User: Which surface of the target, a class I glutamine amidotransferase from Streptococcus, does this 69-residue minibinder cover?

Target: MERKKTIESDDYNLVRDEFELALLKEALRQNKPIMAICRGVQLVNVAFGGTLNQEIDGHWQGLPFGTSHSIETVEGSVVAKLFGKESQVNSVHRQSIKDLAPNFRVTAIDPRDQTIEAIESIDEHRIIGLQWHPEFLVNEEDGNLELFEYLLNEL

Starting binder: MKRKVKFEVHIIKGNKLIIVRFDDDGEIEVEEREVDEKEMFKIMKENKGPFVFESPKGIILISFEEEEQ

Co-folded model of the target and the binder:
């Protein structure tokens, strides 16, 4: 019989999710702009009434160093401004956005399988979400460093 | 028997790094120090989130799928 130590992992996931939801709720109460990254964009989508694909293939490269697939961006979006029409990103996720909450629009996709890679709000909220991990790519001389510089200088 | 769920979040606020640690007993420990941009990215590469960038104008939440089945 195999015994797994999953109980501490489940408790961690509950604590993390509770903290991140509380953070999101408070930021929205304060009318603060929000950028949500990787699991963060999934959390935001669900919080506004969207759904997730529970298991997808092709988006778990292992360690998040280096890139594994392209994205195609939507003209006029923040992502297009910072990354151009097309860019390379990393991928370390097994879930993805399925039904997008109605107050968001898609701003980038993975052209291989149409996975949503970026979103932004179209209502009074100021929310941008990215499915990749830009913090591991800042040395790749692409839009990832500019993303963080944009936020630190504009926010 | 005690049960411990260690959770920490790294909050970046300008030149300050604030590490907030939570345990099962409701104890909260806070560590604060100054960091520059280069050290900040090094910390993000060496640690698992969540990370929160906080400013008067907004926040960034970086969260990870916990997967080690």

Advisor: It covers the target strand from Pro33 to Ile37, the flanking helices and a polar patch around Arg39 and Arg94. Binder strand 5 pairs with that strand through backbone hydrogen bonds from residues 59, 61 and 63. All structures and changes in binding described here are computed, not measured.

User: Taking the best design so far as the template, what do the binder swaps Met44Leu and Lys45Tyr do?

Advisor: This mutant is predicted to be deleterious. In binder helix 1, Tyr45 reaches target Phe65, but Leu44 gives up methionine's contact with target Glu135, and binder Phe41 leaves target Val138. The new aromatic contact apparently cannot compensate.

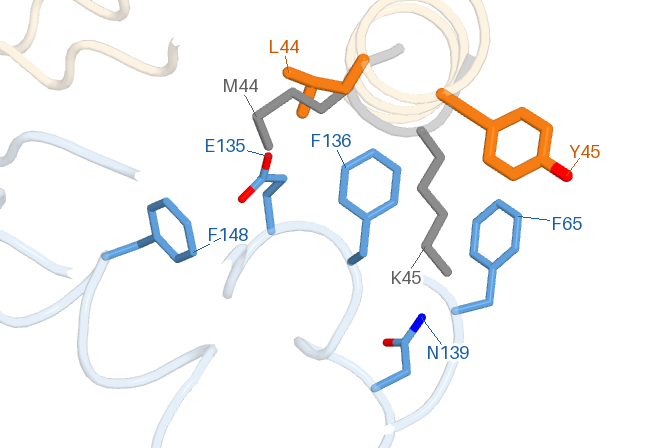
Met44Leu and Lys45Tyr, with old side chains gray, new ones orange and target residues, including Phe65, Glu135 and Phe136, blue. In every panel, a dashed line is a polar contact in that particular model; the description keeps to bonds found in a majority of the models.

User: What about Pro56Leu, Lys57Met, Gly58Asn and Glu65Val?

Advisor: Together they are predicted to be strongly deleterious, leaving no reliable binding arrangement. Valine cannot reproduce the hydrogen bonds from binder Glu65 to target Gln42 and the Arg94 and Gln95 backbone. Replacing proline and glycine may also disturb the turn into strand 5.

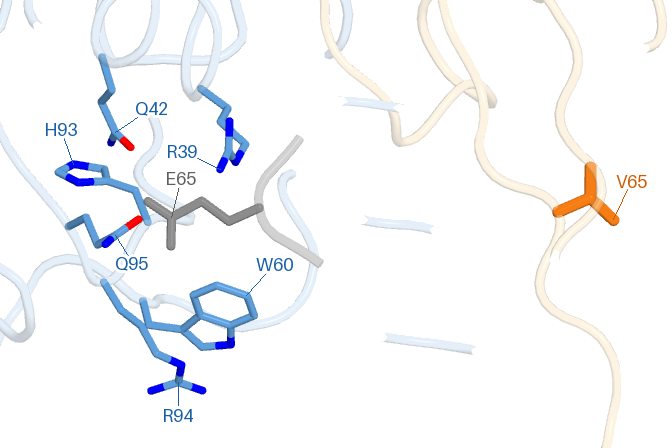
Glu65Val, overlaid on the template's pose, near target Gln42, Arg94 and Gln95.

User: And Val5Leu with Leu61Thr?

Advisor: The prediction is strongly deleterious, and the binder's placement becomes uncertain. Binder Val5 normally touches target Asp11, while Leu61, in the pairing strand, lies against target Glu20 and Leu23. Smaller, polar threonine may fill that space poorly.

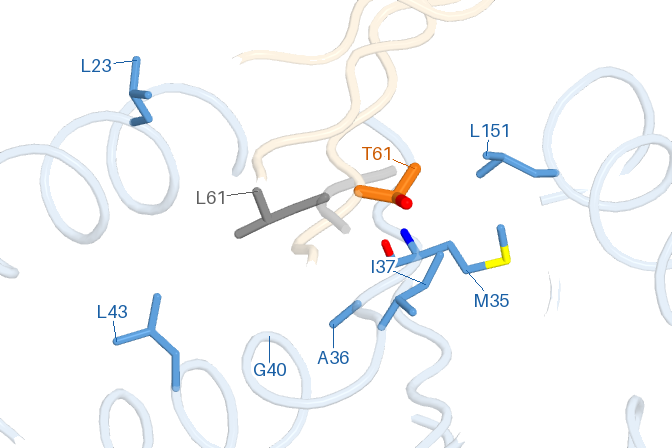
Leu61Thr among target Leu23, Met35 and Ile37.

User: How do Phe22Leu and Ser63Asp fare?

Advisor: They are predicted to be beneficial, and this mutant becomes the template. Asp63 keeps the strand pairing and trades serine's hydrogen bond to target Glu20 for salt bridges with target Arg16 and Arg39. These probably outweigh both Glu20's nearby negative charge and the contact with target Phe19 that position 22 loses.

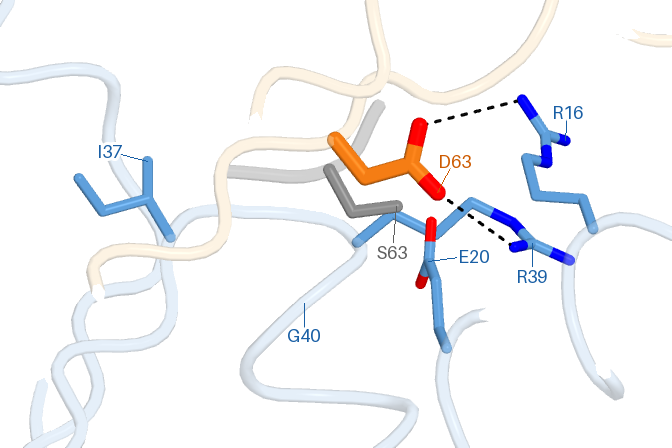
Ser63Asp with target Arg16, Glu20 and Arg39.

User: What happens with Lys45Arg and Ile62Asp?

Advisor: This pair is also predicted to be beneficial, so both join the template. Arg45 retains lysine's contact with target Phe136 and adds a hydrogen bond to the target's Glu135 backbone. Asp62 touches target Ile37, as isoleucine does, and gains a hydrogen bond to His133, despite the like charge of Glu135. Either new bond could contribute.

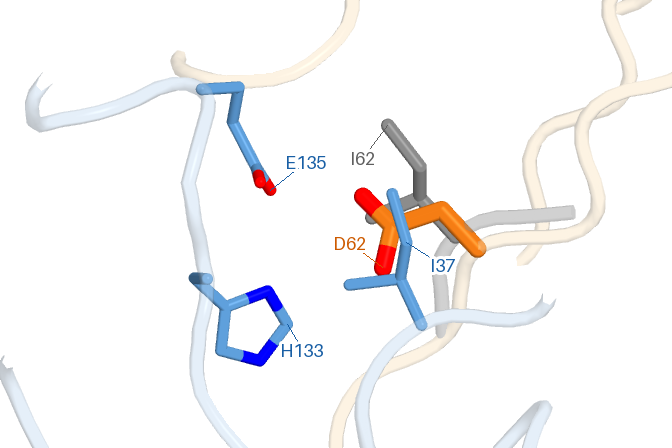
Ile62Asp beside target Ile37, His133 and Glu135.

User: And Val9Leu with Glu66Asp?

Advisor: The predicted effect is neutral, so the template stays. Position 9, in strand 1, exchanges target Phe19 for Leu23, one hydrophobic partner for another. The shorter Asp66 loses target Tyr12 but preserves the salt bridge to Arg16, which may be enough.

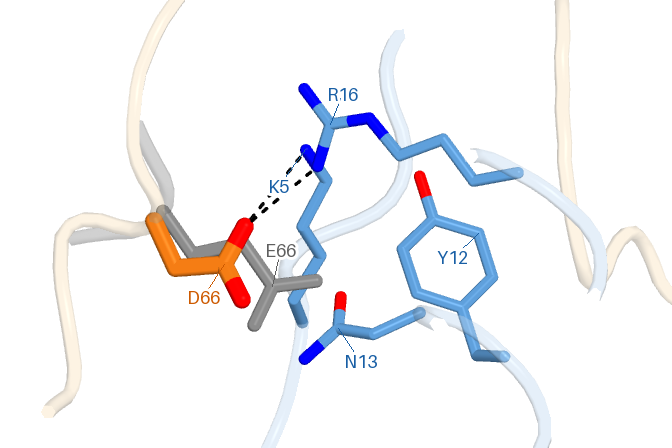
Glu66Asp near target Tyr12 and Arg16.

User: What do Phe53Leu and Lys57Leu do?

Advisor: They are predicted to be strongly deleterious. Both original side chains rest on target Leu152 and may secure that edge of the interface, but the mutant has no dependable pose to show what fails.

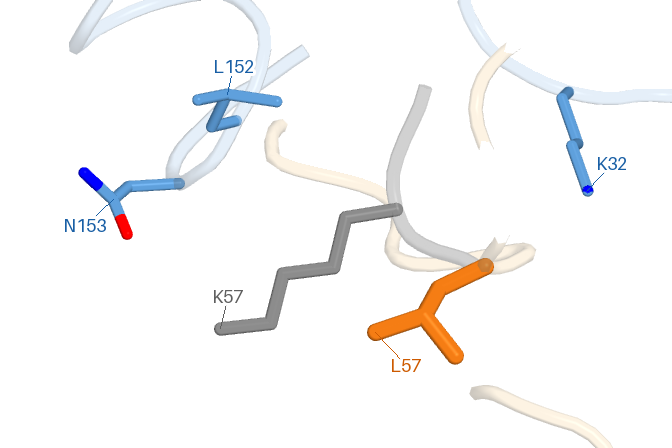
Lys57Leu, superimposed on the template's pose, near target Lys32, Leu152 and Asn153.

User: How about Phe7Leu and Ile59Trp?

Advisor: These are predicted to be neutral and are not kept. Trp59 preserves the strand pairing and adds contacts with target Glu26 and Gln30, hydrogen bonding to the latter. Leu7 gains target Arg16 but loses Tyr12 and Val15, so gains and losses may cancel.

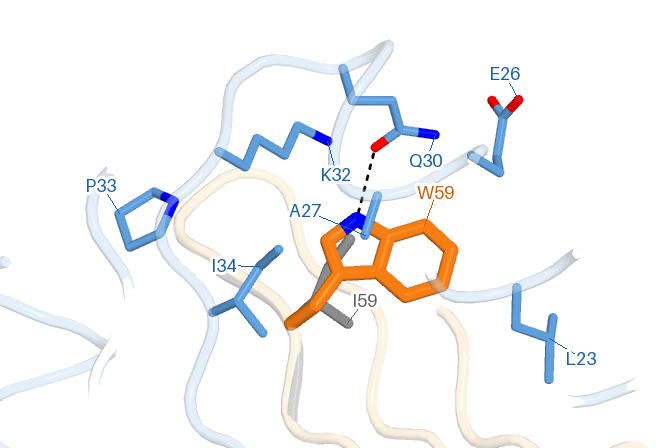
Ile59Trp with target Glu26, Ala27, Gln30 and Lys32.

User: And Phe7Ile with Leu22Ala?

Advisor: Neutral is again the prediction, leaving the template unchanged. Ile7 touches target Arg16 instead of Tyr12, Val15 and Phe19, and Ala22 no longer reaches target Val15. This helix face seems to tolerate lighter coverage.

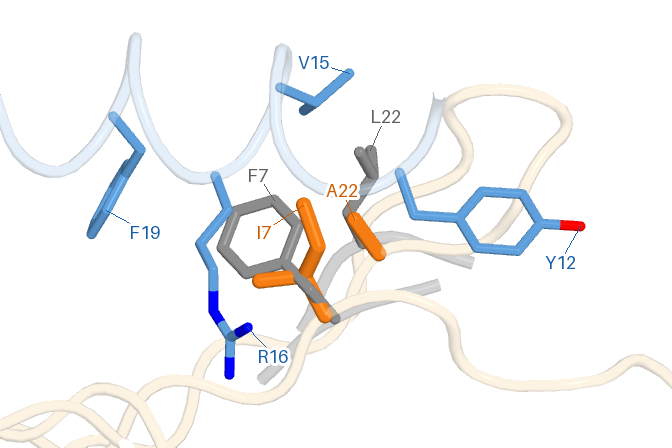
Phe7Ile and Leu22Ala with target Tyr12, Val15, Arg16 and Phe19.

User: What comes of Lys6Leu, Phe7Met, Ile59Tyr and Asp62Trp?

Advisor: The combination is predicted to be strongly deleterious, and the binder shifts. Trp62 loses aspartate's bond to target His133 and sits by Leu23 and Leu24, while Tyr59 loses its strand pairing. Met7 drops target Tyr12, and position 6 remains peripheral. Bulk in strand 5 plausibly forces the move.

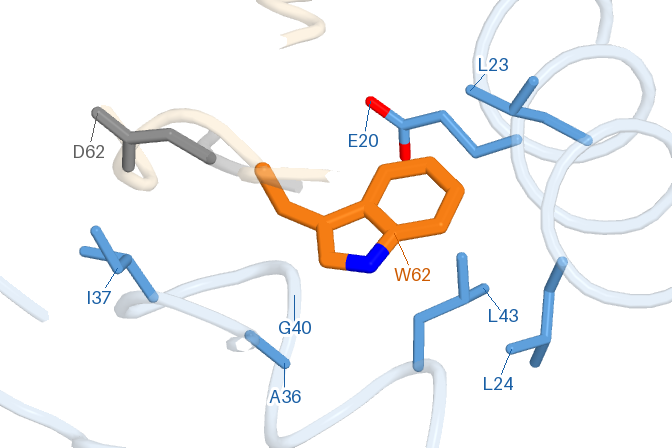
Asp62Trp among target Glu20, Leu23, Leu24 and Leu43.

User: And Met44Leu with Ile60Leu?

Advisor: Though conservative, these swaps are predicted to be strongly deleterious, with no clear docking position. Binder Met44 and Ile60 normally share target Phe148, and Ile60 also meets target Met35 and Leu151. Side-chain shape may matter here as well as hydrophobicity.

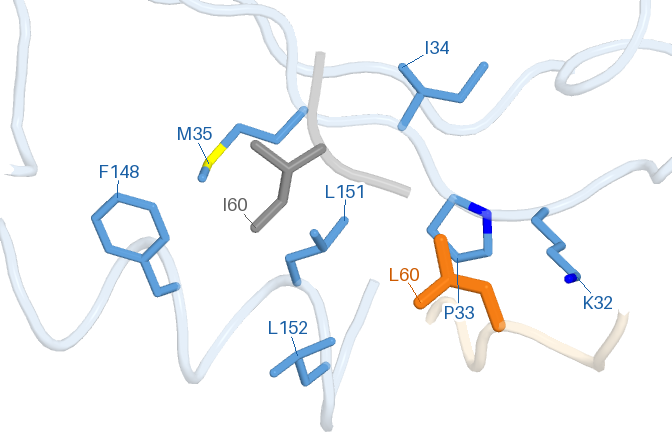
Ile60Leu, overlaid on the template's pose, near target Met35, Phe148 and Leu151.

User: What about His10Pro, Leu22Phe, Glu39Asp and Ile59Val?

Advisor: This mutant is predicted to be beneficial and becomes the template. The restored Phe22 spans target Val15 and Phe19, where leucine reaches only Val15, and binder Met40 gains target Phe148, though binder Phe7 leaves Phe19. Val59 keeps isoleucine's contacts, and binder positions 10 and 39 make no lasting ones. The added packing may help, but no swap is isolated.

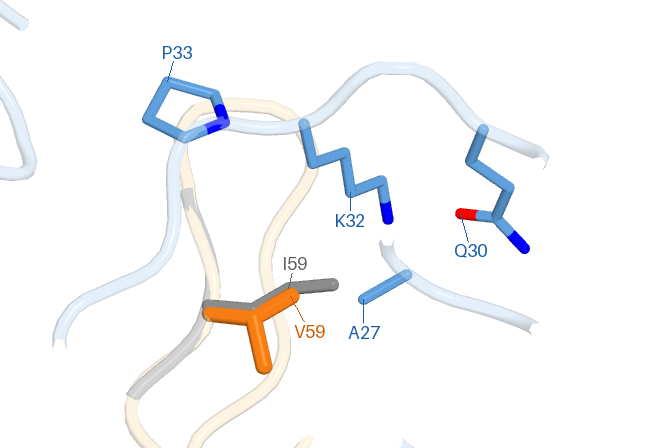
Ile59Val beside target Ala27, Lys32 and Pro33.

User: How do Met44His and Gly58Leu fare?

Advisor: A strongly deleterious effect is predicted. Leu58 adds contacts around target Ile34 and Leu151 that glycine lacks, but binder residues 44 and 40 both lose target Phe148. The more polar histidine may suit that patch poorly, or leucine may crowd the start of strand 5.

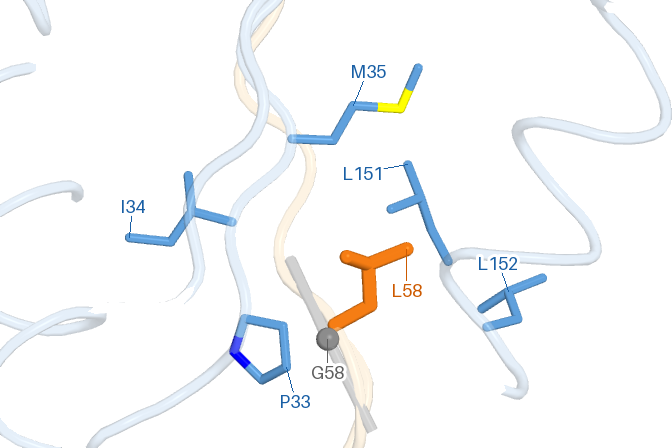
Gly58Leu among target Pro33, Ile34, Leu151 and Leu152.

User: And Phe7Leu with Phe53Arg?

Advisor: They are predicted to be deleterious. Leu7 keeps the same target partners, and position 53 only grazes target Leu152 either way. Binder Met40 loses target Phe148, but the contacts offer no clear explanation.

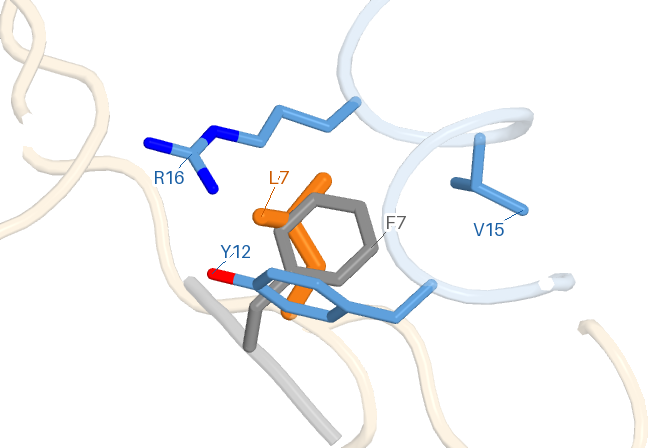
Phe7Leu with target Tyr12, Val15 and Arg16.

User: What do Asp62Phe and Glu65Leu do?

Advisor: Replacing both acids is predicted to be strongly deleterious. Position 62 loses its hydrogen bond to target His133, and position 65 its bonds to target Gln42, Arg94 and Gln95. The binder shifts, with Phe62 pairing to target Met35 and Ile37, normally the role of binder Leu61, which suggests a slipped strand.

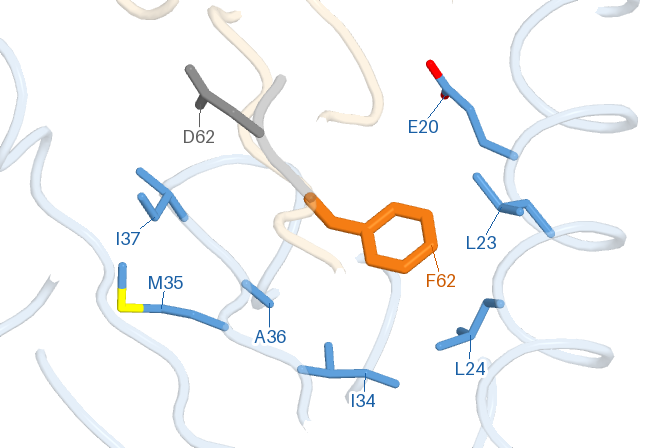
Asp62Phe near target Leu23, Leu24, Met35 and Ile37.

User: And Pro50Ile with Asp62Tyr?

Advisor: This too is predicted to be strongly deleterious. Tyr62 trades the hydrogen bond with target His133 for one with Glu135, and loop residue Ile50 touches target Glu20 as well as Arg16. Binder Met40, Lys48 and Phe64 each lose an aromatic partner, perhaps because the larger ring displaces its surroundings.

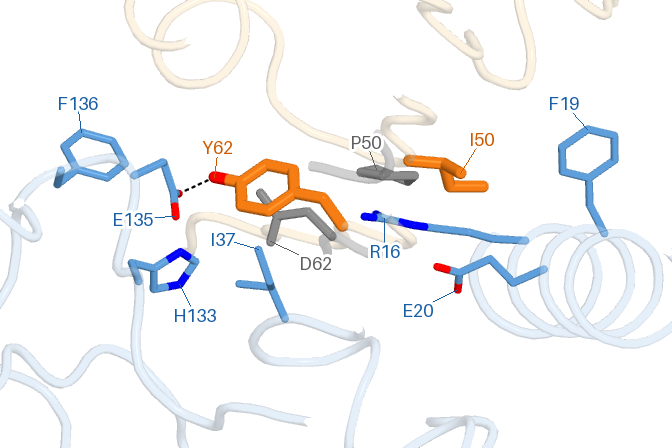
Asp62Tyr and Pro50Ile with target Arg16, Glu20, His133 and Glu135.

User: How about Val20Phe and Ser55Trp?

Advisor: The pair is predicted to be strongly deleterious, and no trustworthy pose emerges. In the template, binder Val20 touches target Phe19 and Ser55 makes a backbone hydrogen bond to target Lys32. Large rings may not fit at one or both sites.

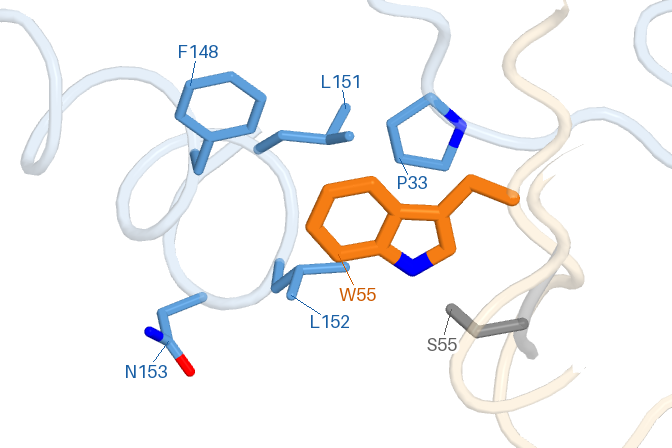
Ser55Trp, superimposed on the template's pose, near target Pro33, Leu151 and Leu152.

User: What happens with Asp63Trp and Glu66Gly?

Advisor: They are predicted to be strongly deleterious. Trp63 keeps the strand pairing and reaches target Leu23 and Leu24, but both acids' salt bridges to target Arg16 vanish, along with Asp63's to target Arg39. Extra hydrophobic contact seems a poor substitute for charge pairing.

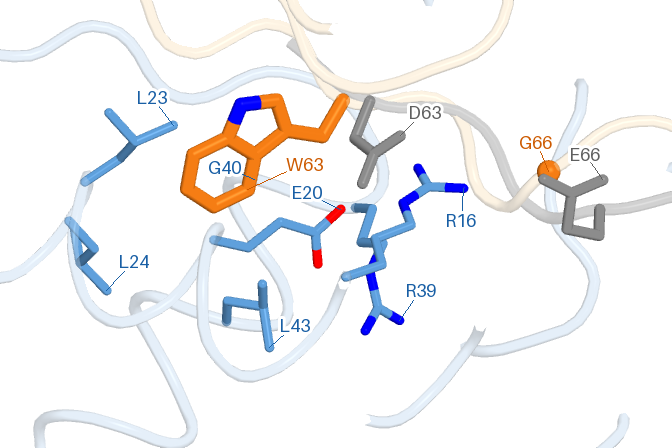
Asp63Trp and Glu66Gly with target Arg16, Leu23, Leu24 and Arg39.

User: And Phe7Ile with Asp63Ser?

Advisor: The predicted effect is deleterious. Ile7 keeps phenylalanine's partners, while Ser63 offers hydrogen bonds to target Arg16 and Glu20 in place of the salt bridges. That points to the lost charge, although both swaps could contribute.

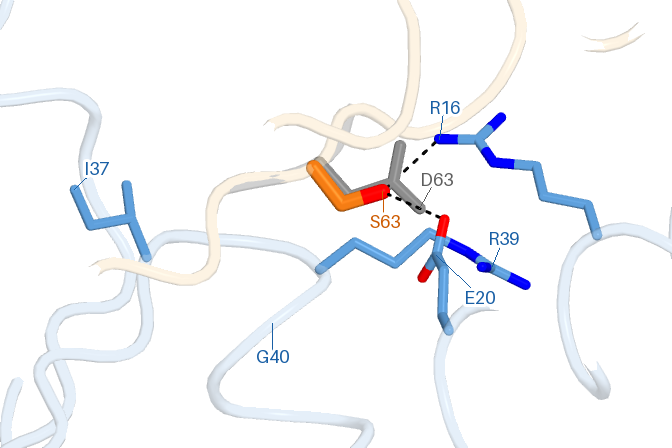
Asp63Ser beside target Arg16, Glu20 and Arg39.

User: Which design is best overall, and what does this target want?

Advisor: The best is the current template: MKRKVKFEVPIIKGNKLIIVRFDDDGEIEVEEREVDEKDMFKIMRENKGPFVFESPKGVILDDFEEEEQ

It carries His10Pro, Glu39Asp, Lys45Arg, Ile59Val, Ile62Asp and Ser63Asp, with Phe22 restored. It is predicted to bind far better than the start, through a confidently modelled interface.

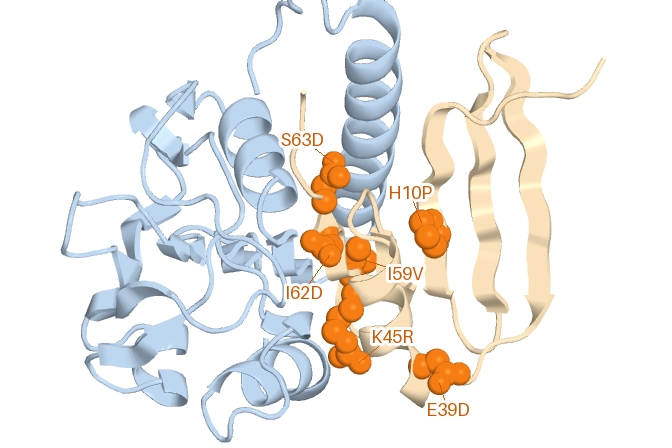
The final complex, with the target pale blue, the binder pale orange and side chains that differ from the start as orange spheres.

Since swaps come in groups, individual preferences are inferences. The predictions favor a paired binder strand with hydrophobic Val59, Ile60 and Leu61, followed by Asp62 facing target His133 and Asp63 bridging target Arg16 and Arg39. Beyond it, they favor binder Glu65 for hydrogen bonding and either acid at 66.

On the flanks, they favor binder Phe22 against target Val15 and Phe19, Met44 against target Phe148, and Arg45 at the target's Glu135 backbone. Binder positions 7 and 59 allow some variety. The predictions argue against aromatic rings at 62, removing the acids at 63 and 65, and adding hydrophobic bulk around the turn from 55 to 58.